Student: The target is a plasmid stabilization protein from Verrucomicrobiota: MTPRWEESEFIFCDLQGVARYIRAWNPRAARRFLIAAYDTFEFLAANPGMGRCRVDLGFPEVRSWRVRGFPRHLIFYRELPDRVQILRVLHGARDLPGELSRPSG

The starting antibody Fv, numbered sequentially along each chain, is: VH: QVQLVQSGAEVKKPGASVKVSCKAFGYTFTKYVIHWVRQAPGQGLEWVGWIIPEDGQTRYAQKFQGRVTMTRDTSISTAYMELSRLRSDDTAVYYCARVRNGPKKGFPSWGQGTMVTVSS VL: DIQMTQSPSSVSASVGDRVTIACQASQYINTNLNWYQQRPGKAPQLLIYKASNLQSGVPSRFSGSGSGTDFTLTINSLQPEDFATYYCQQYYDTSYTFGGGTKLEIK

Here is the predicted structure of the unmutated complex.
Amino acid sequence: MTPRWEESEFIFCDLQGVARYIRAWNPRAARRFLIAAYDTFEFLAANPGMGRCRVDLGFPEVRSWRVRGFPRHLIFYRELPDRVQILRVLHGARDLPGELSRPSG
Amino acid sequence: QVQLVQSGAEVKKPGASVKVSCKAFGYTFTKYVIHWVRQAPGQGLEWVGWIIPEDGQTRYAQKFQGRVTMTRDTSISTAYMELSRLRSDDTAVYYCARVRNGPKKGFPSWGQGTMVTVSS
Amino acid sequence: DIQMTQSPSSVSASVGDRVTIACQASQYINTNLNWYQQRPGKAPQLLIYKASNLQSGVPSRFSGSGSGTDFTLTINSLQPEDFATYYCQQYYDTSYTFGGGTKLEIK
């Protein structure tokens, strides 16, 4: 089967950074976060239009959706012709416009 | 093949409630959002809301907020829409559907519709 | 609430004609717009997704265009089976508002 999503170059570091932060308080929650993030990527790949378009942040092609069970963490993604591209996974209190403006490959 | 099969027609009195079922076949029920859309006789399509079967999360059109409840039973791959405090202008065909909401390949599919008639 | 306004509400045309149906959103929706065809007594069927992409099995005489707030569905060389009601539908804000419909009738 063709992959349903692809990840930007930022995703590995985004996920590890969030998981490291959570692990300092609750190691089991850190594992649950990583599982939930990938479960949510799969949901978005099957339902790409469900995310809120982020024209409010200056990125009208970018949508966001919460990580399942982690409502303060947002998945930012965009639609491609045959898949979704997962752009970033960020805590909602971060400088979202600044983080989303970083070049990706 | 993807198929959505709905419960049969209902006749209700004003003030009653109706619960319409939608059973899914031919795909993994929990992976795809189910929408509910209605159409009064001779009228256009009206979106009622959606449910995410995996976790039960819902969103309702503002017009129906407070009167509609969408649920599901994942063990039998079935979604439900319940509309309460019925009135005559709720008379419509109610459809469940999987819709396409982006360029990703999908199999859009609509149920056959359930006629709900509200009359005294 | 994003409101979708279709025009005209009905149009009469002959087999072989070219017909254009308009849909306007009350706010910016990018290209998050679908077009549906509904024949009498049938459930709606998807024609166009994301403003301009033909759904599998839809004839190439159908085309969609537009972005932002203004969208069109064009049917080139009408066939007898094209006489139906057409709806646009937005999905920009996680609601799924439909236009009021355009009935295409044989002249």

Where do they meet?

Tutor: The heavy chain covers the target's helical Glu42, Phe43 and Ala46, loop residues Asn47 and Met50, and strand residue Trp65. The light chain reaches target Gly49, Cys53 and Arg63. All structures and binding effects here are computed, not measured.

Student: Is it bad news to put glutamine in place of heavy-chain Tyr32, isoleucine in place of heavy-chain Trp50 and valine in place of light-chain Tyr92? The originals touch target Ala46, Met50 and Cys53, respectively.

Tutor: Yes, predicted binding falls. No reliable pose emerges, perhaps because three aromatic contacts go at once.

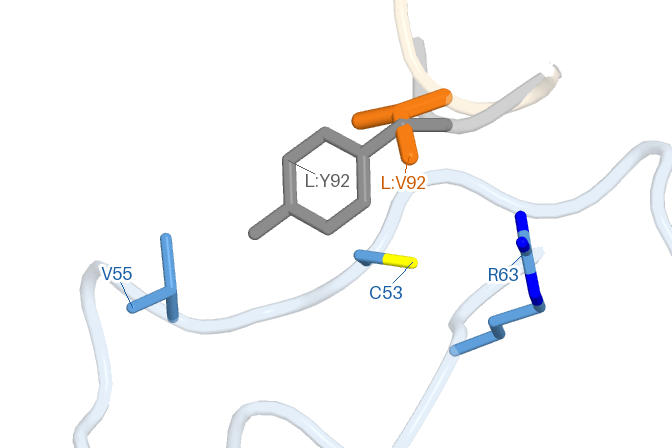
Valine (orange) in place of light-chain Tyr92 (gray), overlaid on the earlier pose, with target Cys53, Val55 and Arg63 (blue). Here and below, any dashes link polar atoms that lie close in one sampled model; the description keeps to bonds found in a majority of the models.

Student: Heavy-chain Ile52 meets target Phe43 and Trp65; light-chain Tyr91 meets target Gly49. Is binding lost with asparagine and glycine in their respective places?

Tutor: Yes, it is expected to decline. The pose is uncertain, but both mutations plausibly remove hydrophobic packing.

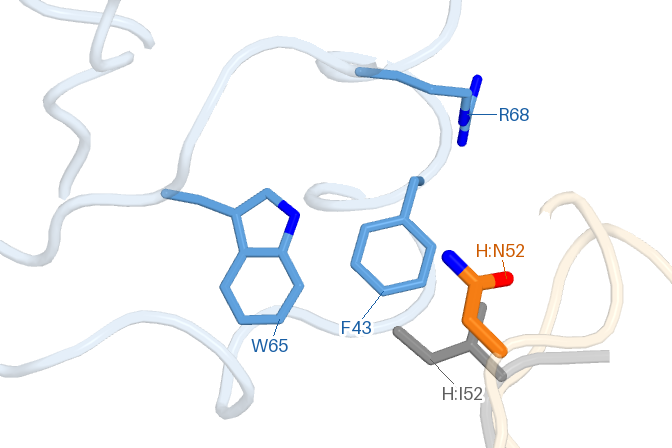
Asparagine in place of heavy-chain Ile52, with target Phe43, Trp65 and Arg68.

Student: Heavy-chain Val33 nestles against target Phe43, Asn47 and Met50, while heavy-chain Gly102 grazes target Pro48 and Glu79. Where does a design with leucine and lysine in their respective places stand?

Tutor: Behind the start in predicted binding, with no dependable pose. The larger side chains may crowd the interface.

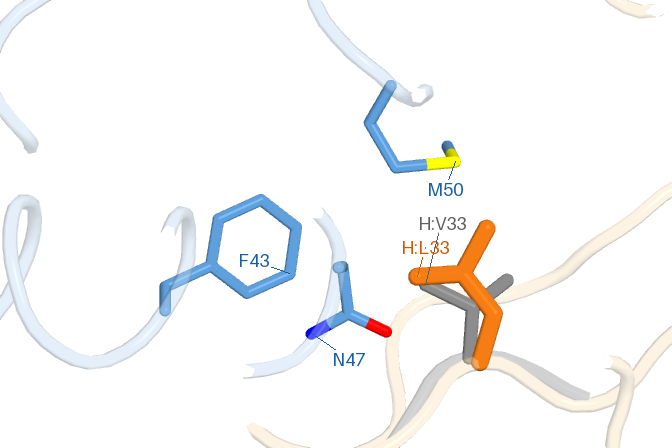
Leucine in place of heavy-chain Val33, overlaid on the earlier pose, with target Phe43, Asn47 and Met50.

Student: Explain what glutamine in place of heavy-chain Tyr32, which rests on target Ala46, does alone.

Tutor: It impairs modelled binding and leaves the pose unresolved. A flexible amide probably covers alanine's methyl group less well than a ring does.

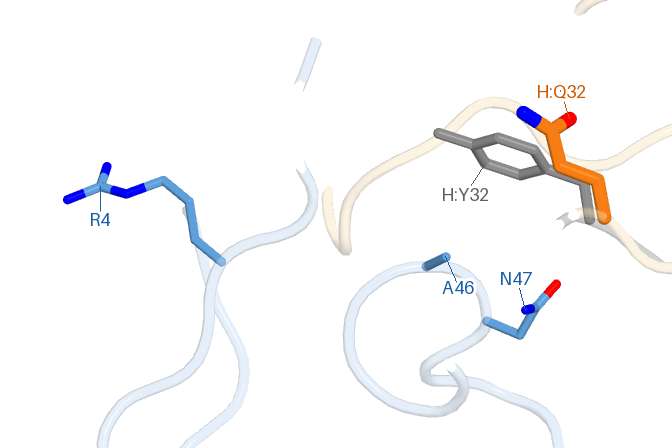
Glutamine in place of heavy-chain Tyr32, with target Arg4, Ala46 and Asn47.

Student: Is glutamate in place of heavy-chain Gln57, which brushes target Trp65, bad news?

Tutor: No, it's good news for predicted binding, and this becomes the working design. Heavy-chain Glu57 and Asp55 both gain salt bridges to target Arg66. That charge pairing likely outweighs two hydrogen bonds lost elsewhere.

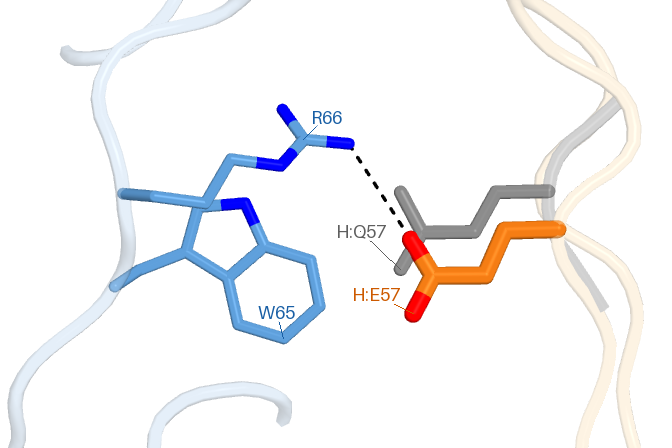
Glutamate in place of heavy-chain Gln57, with target Trp65 and Arg66.

Student: Heavy-chain Arg100 now pairs with target Glu79, heavy-chain Lys104 lies against target Met1 and Arg4, and light-chain Tyr96 skims target Gly49 and Met50. Is binding lost with aspartate, isoleucine and arginine in their respective places?

Tutor: No, a gain is predicted, and all three join the working design. Heavy-chain Asp100 meets target Asn47 and Met50, heavy-chain Ile104 grazes target Pro81 through Arg83, and light-chain Arg96 hydrogen-bonds to target Gly49's backbone. Relieving repulsion from target Arg4 may help, though no mutation is isolated.

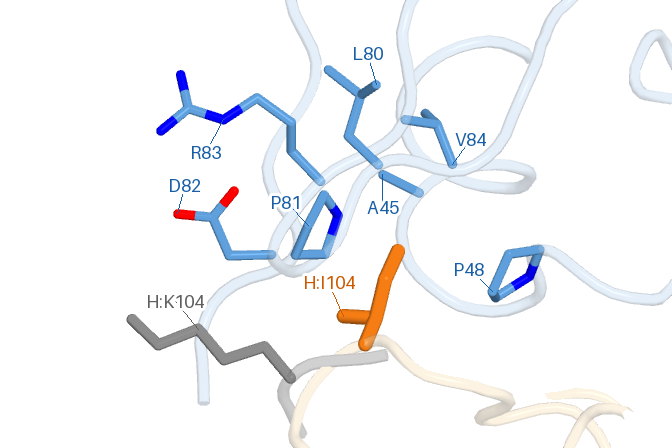
Isoleucine in place of heavy-chain Lys104, in the new pose, with target Pro81, Asp82 and Arg83.

Student: Where does the design stand with arginine back in place of heavy-chain Asp100, beside target Asn47 and Met50?

Tutor: Level in predicted binding, so aspartate stays. Arginine finds no stable contact, which suggests that aspartate is not essential to the preceding gain.

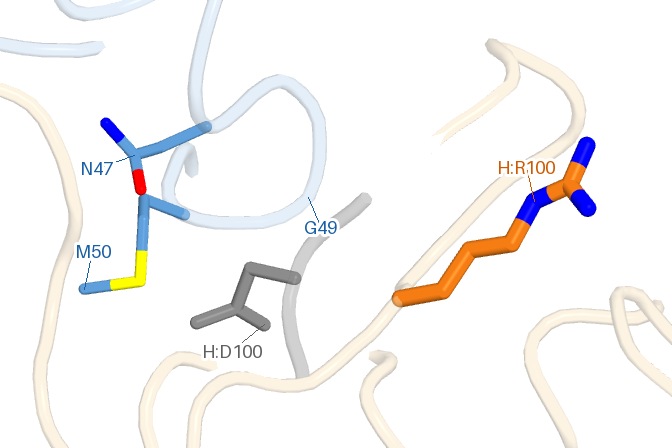
Arginine in place of heavy-chain Asp100, with target Asn47, Gly49 and Met50.

Student: Explain the effect of serine in place of light-chain Lys50 plus alanine in place of light-chain Arg96. The lysine pairs with target Glu61, and the arginine bonds to target Gly49.

Tutor: Computed binding is severely impaired. Both contacts vanish, probably because the short replacements cannot reach, but their separate costs are unknown.

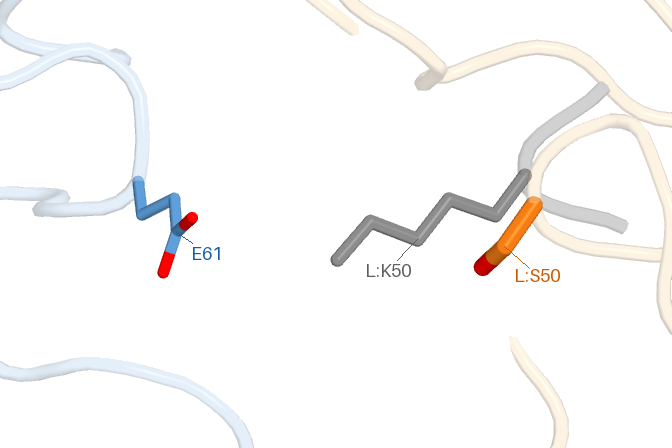
Serine in place of light-chain Lys50, with target Glu61.

Student: Is methionine in place of heavy-chain Lys105, which hardly reaches target Met1, bad news?

Tutor: Neither good nor bad, by prediction, so lysine stays. Methionine makes no lasting contact, and there seems little to lose.

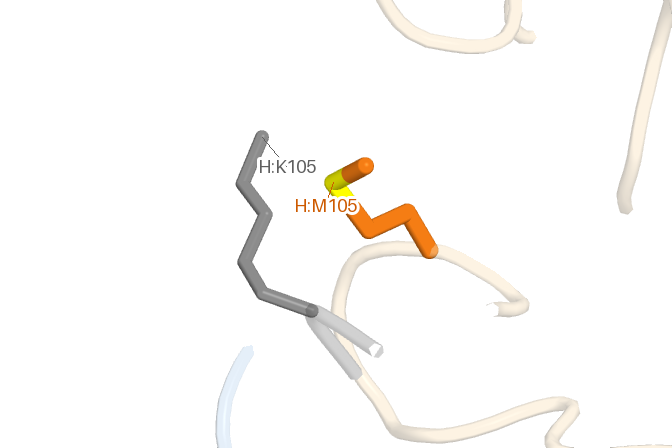
Methionine in place of heavy-chain Lys105, in the new pose, with no target residue close enough to draw.

Student: Is binding lost with threonine in place of heavy-chain Val33 and serine in place of light-chain Arg96? Valine sits against target Phe43, Asn47 and Met50, and arginine bonds to target Gly49.

Tutor: Yes, predicted binding declines sharply, without a trustworthy pose. A hydroxyl may suit that largely hydrophobic patch poorly, and serine may fall short of the target backbone.

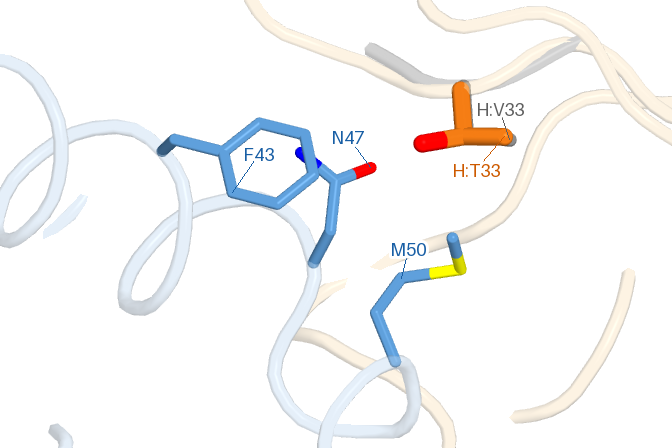
Threonine in place of heavy-chain Val33, overlaid on the earlier pose, with target Phe43, Asn47 and Met50.

Student: Where does the design stand with alanine in place of heavy-chain Lys105 and glycine in place of heavy-chain Pro108? Lysine grazes target Met1; proline has no steady partner.

Tutor: Ahead in predicted binding, so both enter the working design. The pose shifts: heavy-chain Ala105 brushes target Pro48 and Gly49, and heavy-chain Pro103 settles against target Asp82 and Arg83. The glycine makes no stable contact, so the pair may act by reshaping the binder's loop.

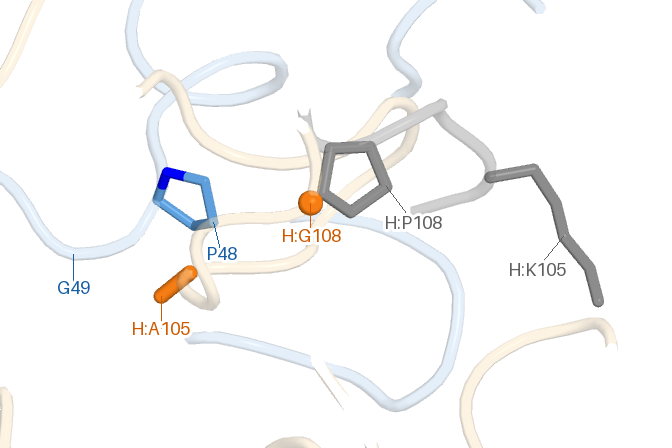
Alanine and glycine in place of heavy-chain Lys105 and Pro108, in the new pose, with target Pro48 and Gly49.

Student: Explain the effect of tyrosine in place of heavy-chain Val33 plus glutamine in place of light-chain Tyr91. The valine occupies the target's Phe43 patch; the original tyrosine contacts target Gly49 and Arg63.

Tutor: They greatly impair modelled binding, and no convincing pose remains. I suspect crowding at the first site and lost ring packing at the second.

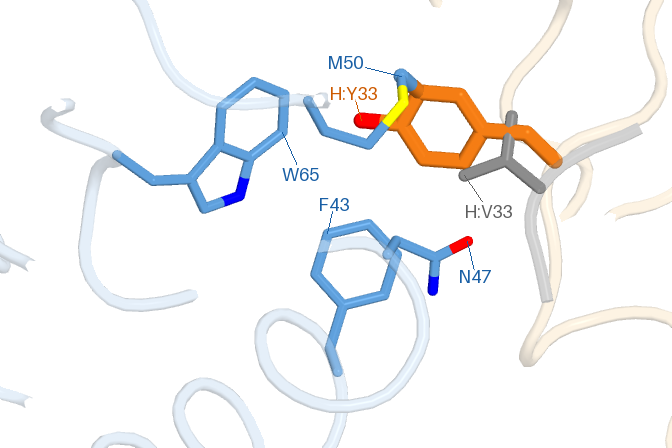
Tyrosine in place of heavy-chain Val33, with target Phe43, Asn47, Met50 and Trp65.

Student: Is asparagine in place of light-chain Thr94, now against target Arg52, bad news?

Tutor: Neither good nor bad for expected binding, so threonine stays. Asparagine only skims target Met50, suggesting that the old contact matters little.

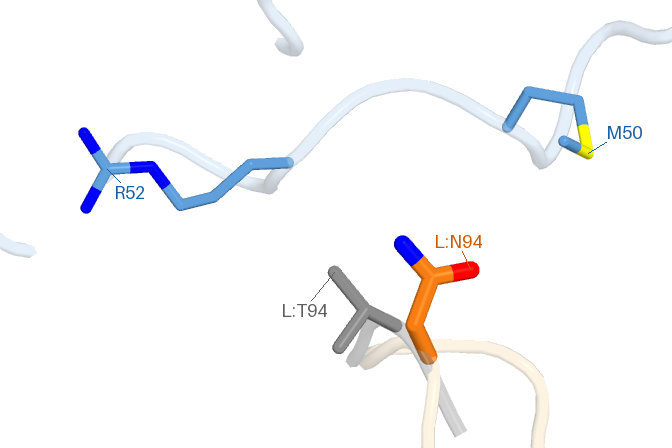
Asparagine in place of light-chain Thr94, with target Met50 and Arg52.

Student: Is binding lost with tyrosine back in place of light-chain Arg96, the partner of target Gly49?

Tutor: No, it's predicted to be preserved, and the working design keeps arginine. Tyrosine also hydrogen-bonds to that backbone, so reach and a donor group seem more important than positive charge.

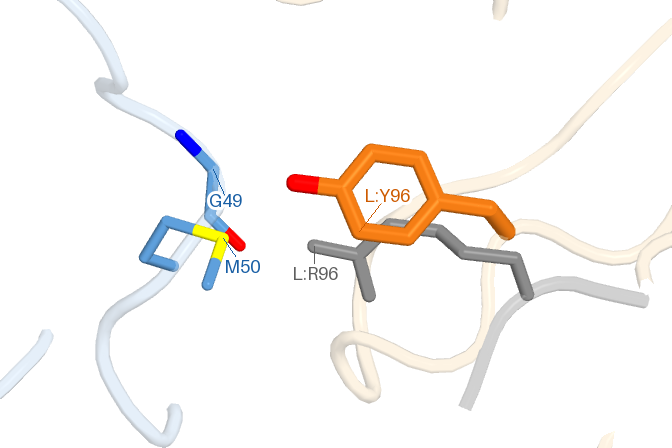
Tyrosine in place of light-chain Arg96, with target Gly49 and Met50.

Student: Heavy-chain Lys31 pairs with target Glu42, light-chain Tyr92 touches target Cys53, and light-chain Arg96 bonds to target Gly49. Where does a design with serine, tryptophan and glutamate in their respective places stand?

Tutor: Far behind the working design, by prediction. Serine keeps a backbone hydrogen bond to target Asn47 but loses the salt bridge, tryptophan retains the packing, and glutamate, lacking a donor, loses the bond. Either loss could contribute.

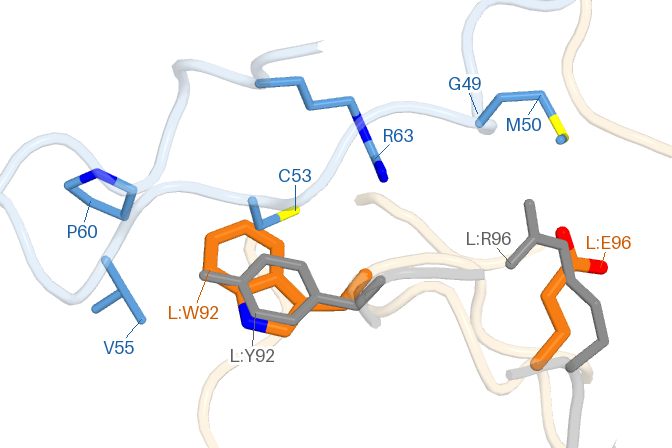
Tryptophan and glutamate in place of light-chain Tyr92 and Arg96, with target Gly49, Met50 and Cys53.

Student: Heavy-chain Tyr32 rests on target Ala46, heavy-chain Val33 on the target's Phe43 patch, and light-chain Lys50 now on target Glu79. Explain what methionine, lysine and histidine do in their respective places.

Tutor: They badly impair predicted binding. Burying lysine's charge could be costly, but with no credible pose, contacts cannot settle the cause.

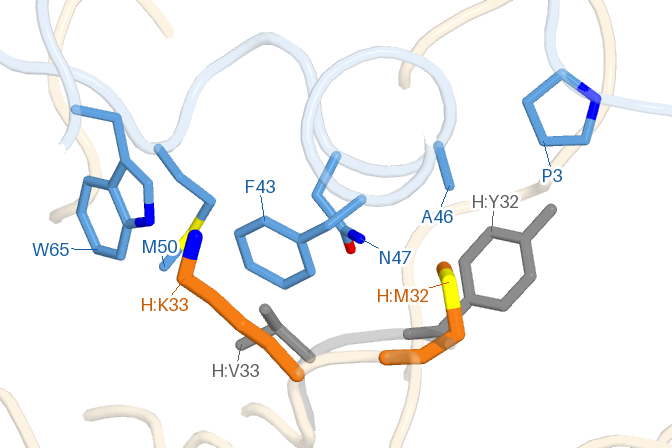
Methionine and lysine in place of heavy-chain Tyr32 and Val33, overlaid on the earlier pose, with target Phe43, Ala46 and Met50.

Student: Which design is best overall?

Tutor: The one carrying heavy-chain Glu57, Asp100, Ile104, Ala105 and Gly108 with light-chain Arg96. It has a confidently modelled interface and far better predicted binding than the start: VH: QVQLVQSGAEVKKPGASVKVSCKAFGYTFTKYVIHWVRQAPGQGLEWVGWIIPEDGETRYAQKFQGRVTMTRDTSISTAYMELSRLRSDDTAVYYCARVDNGPIAGFGSWGQGTMVTVSS VL: DIQMTQSPSSVSASVGDRVTIACQASQYINTNLNWYQQRPGKAPQLLIYKASNLQSGVPSRFSGSGSGTDFTLTINSLQPEDFATYYCQQYYDTSRTFGGGTKLEIK

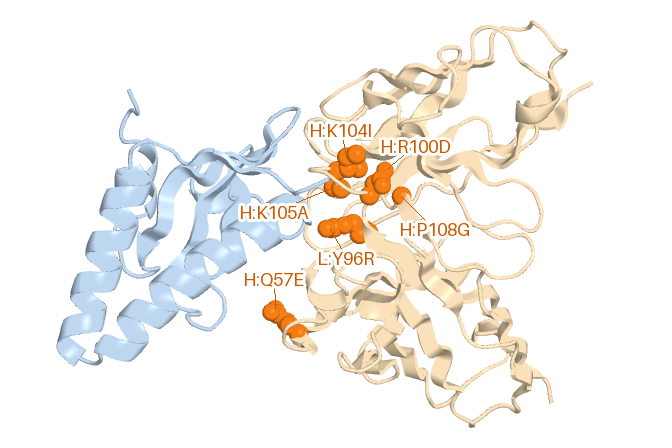
The final complex, with the target pale blue, the binder pale orange and mutated side chains as orange spheres.

Student: What does this target want from a binder?

Tutor: The predictions favor compact hydrophobic residues at heavy-chain 33 and 52 against target Phe43 and Met50, with aromatics at heavy-chain 32 and 50 and light-chain 91 and 92. They also favor acids at heavy-chain 55 and 57 facing target Arg66, lysines at heavy-chain 31 and light-chain 50 near target glutamates, and a long hydrogen-bond donor at light-chain 96. Small residues at heavy-chain 105 and 108 help as a pair.

They disfavor glutamine at heavy-chain 32, larger or polar residues at heavy-chain 33, and short or acidic ones at light-chain 96. Single mutations support the preferences at heavy-chain 32 and 57; the rest lean mainly on contacts and combined mutations.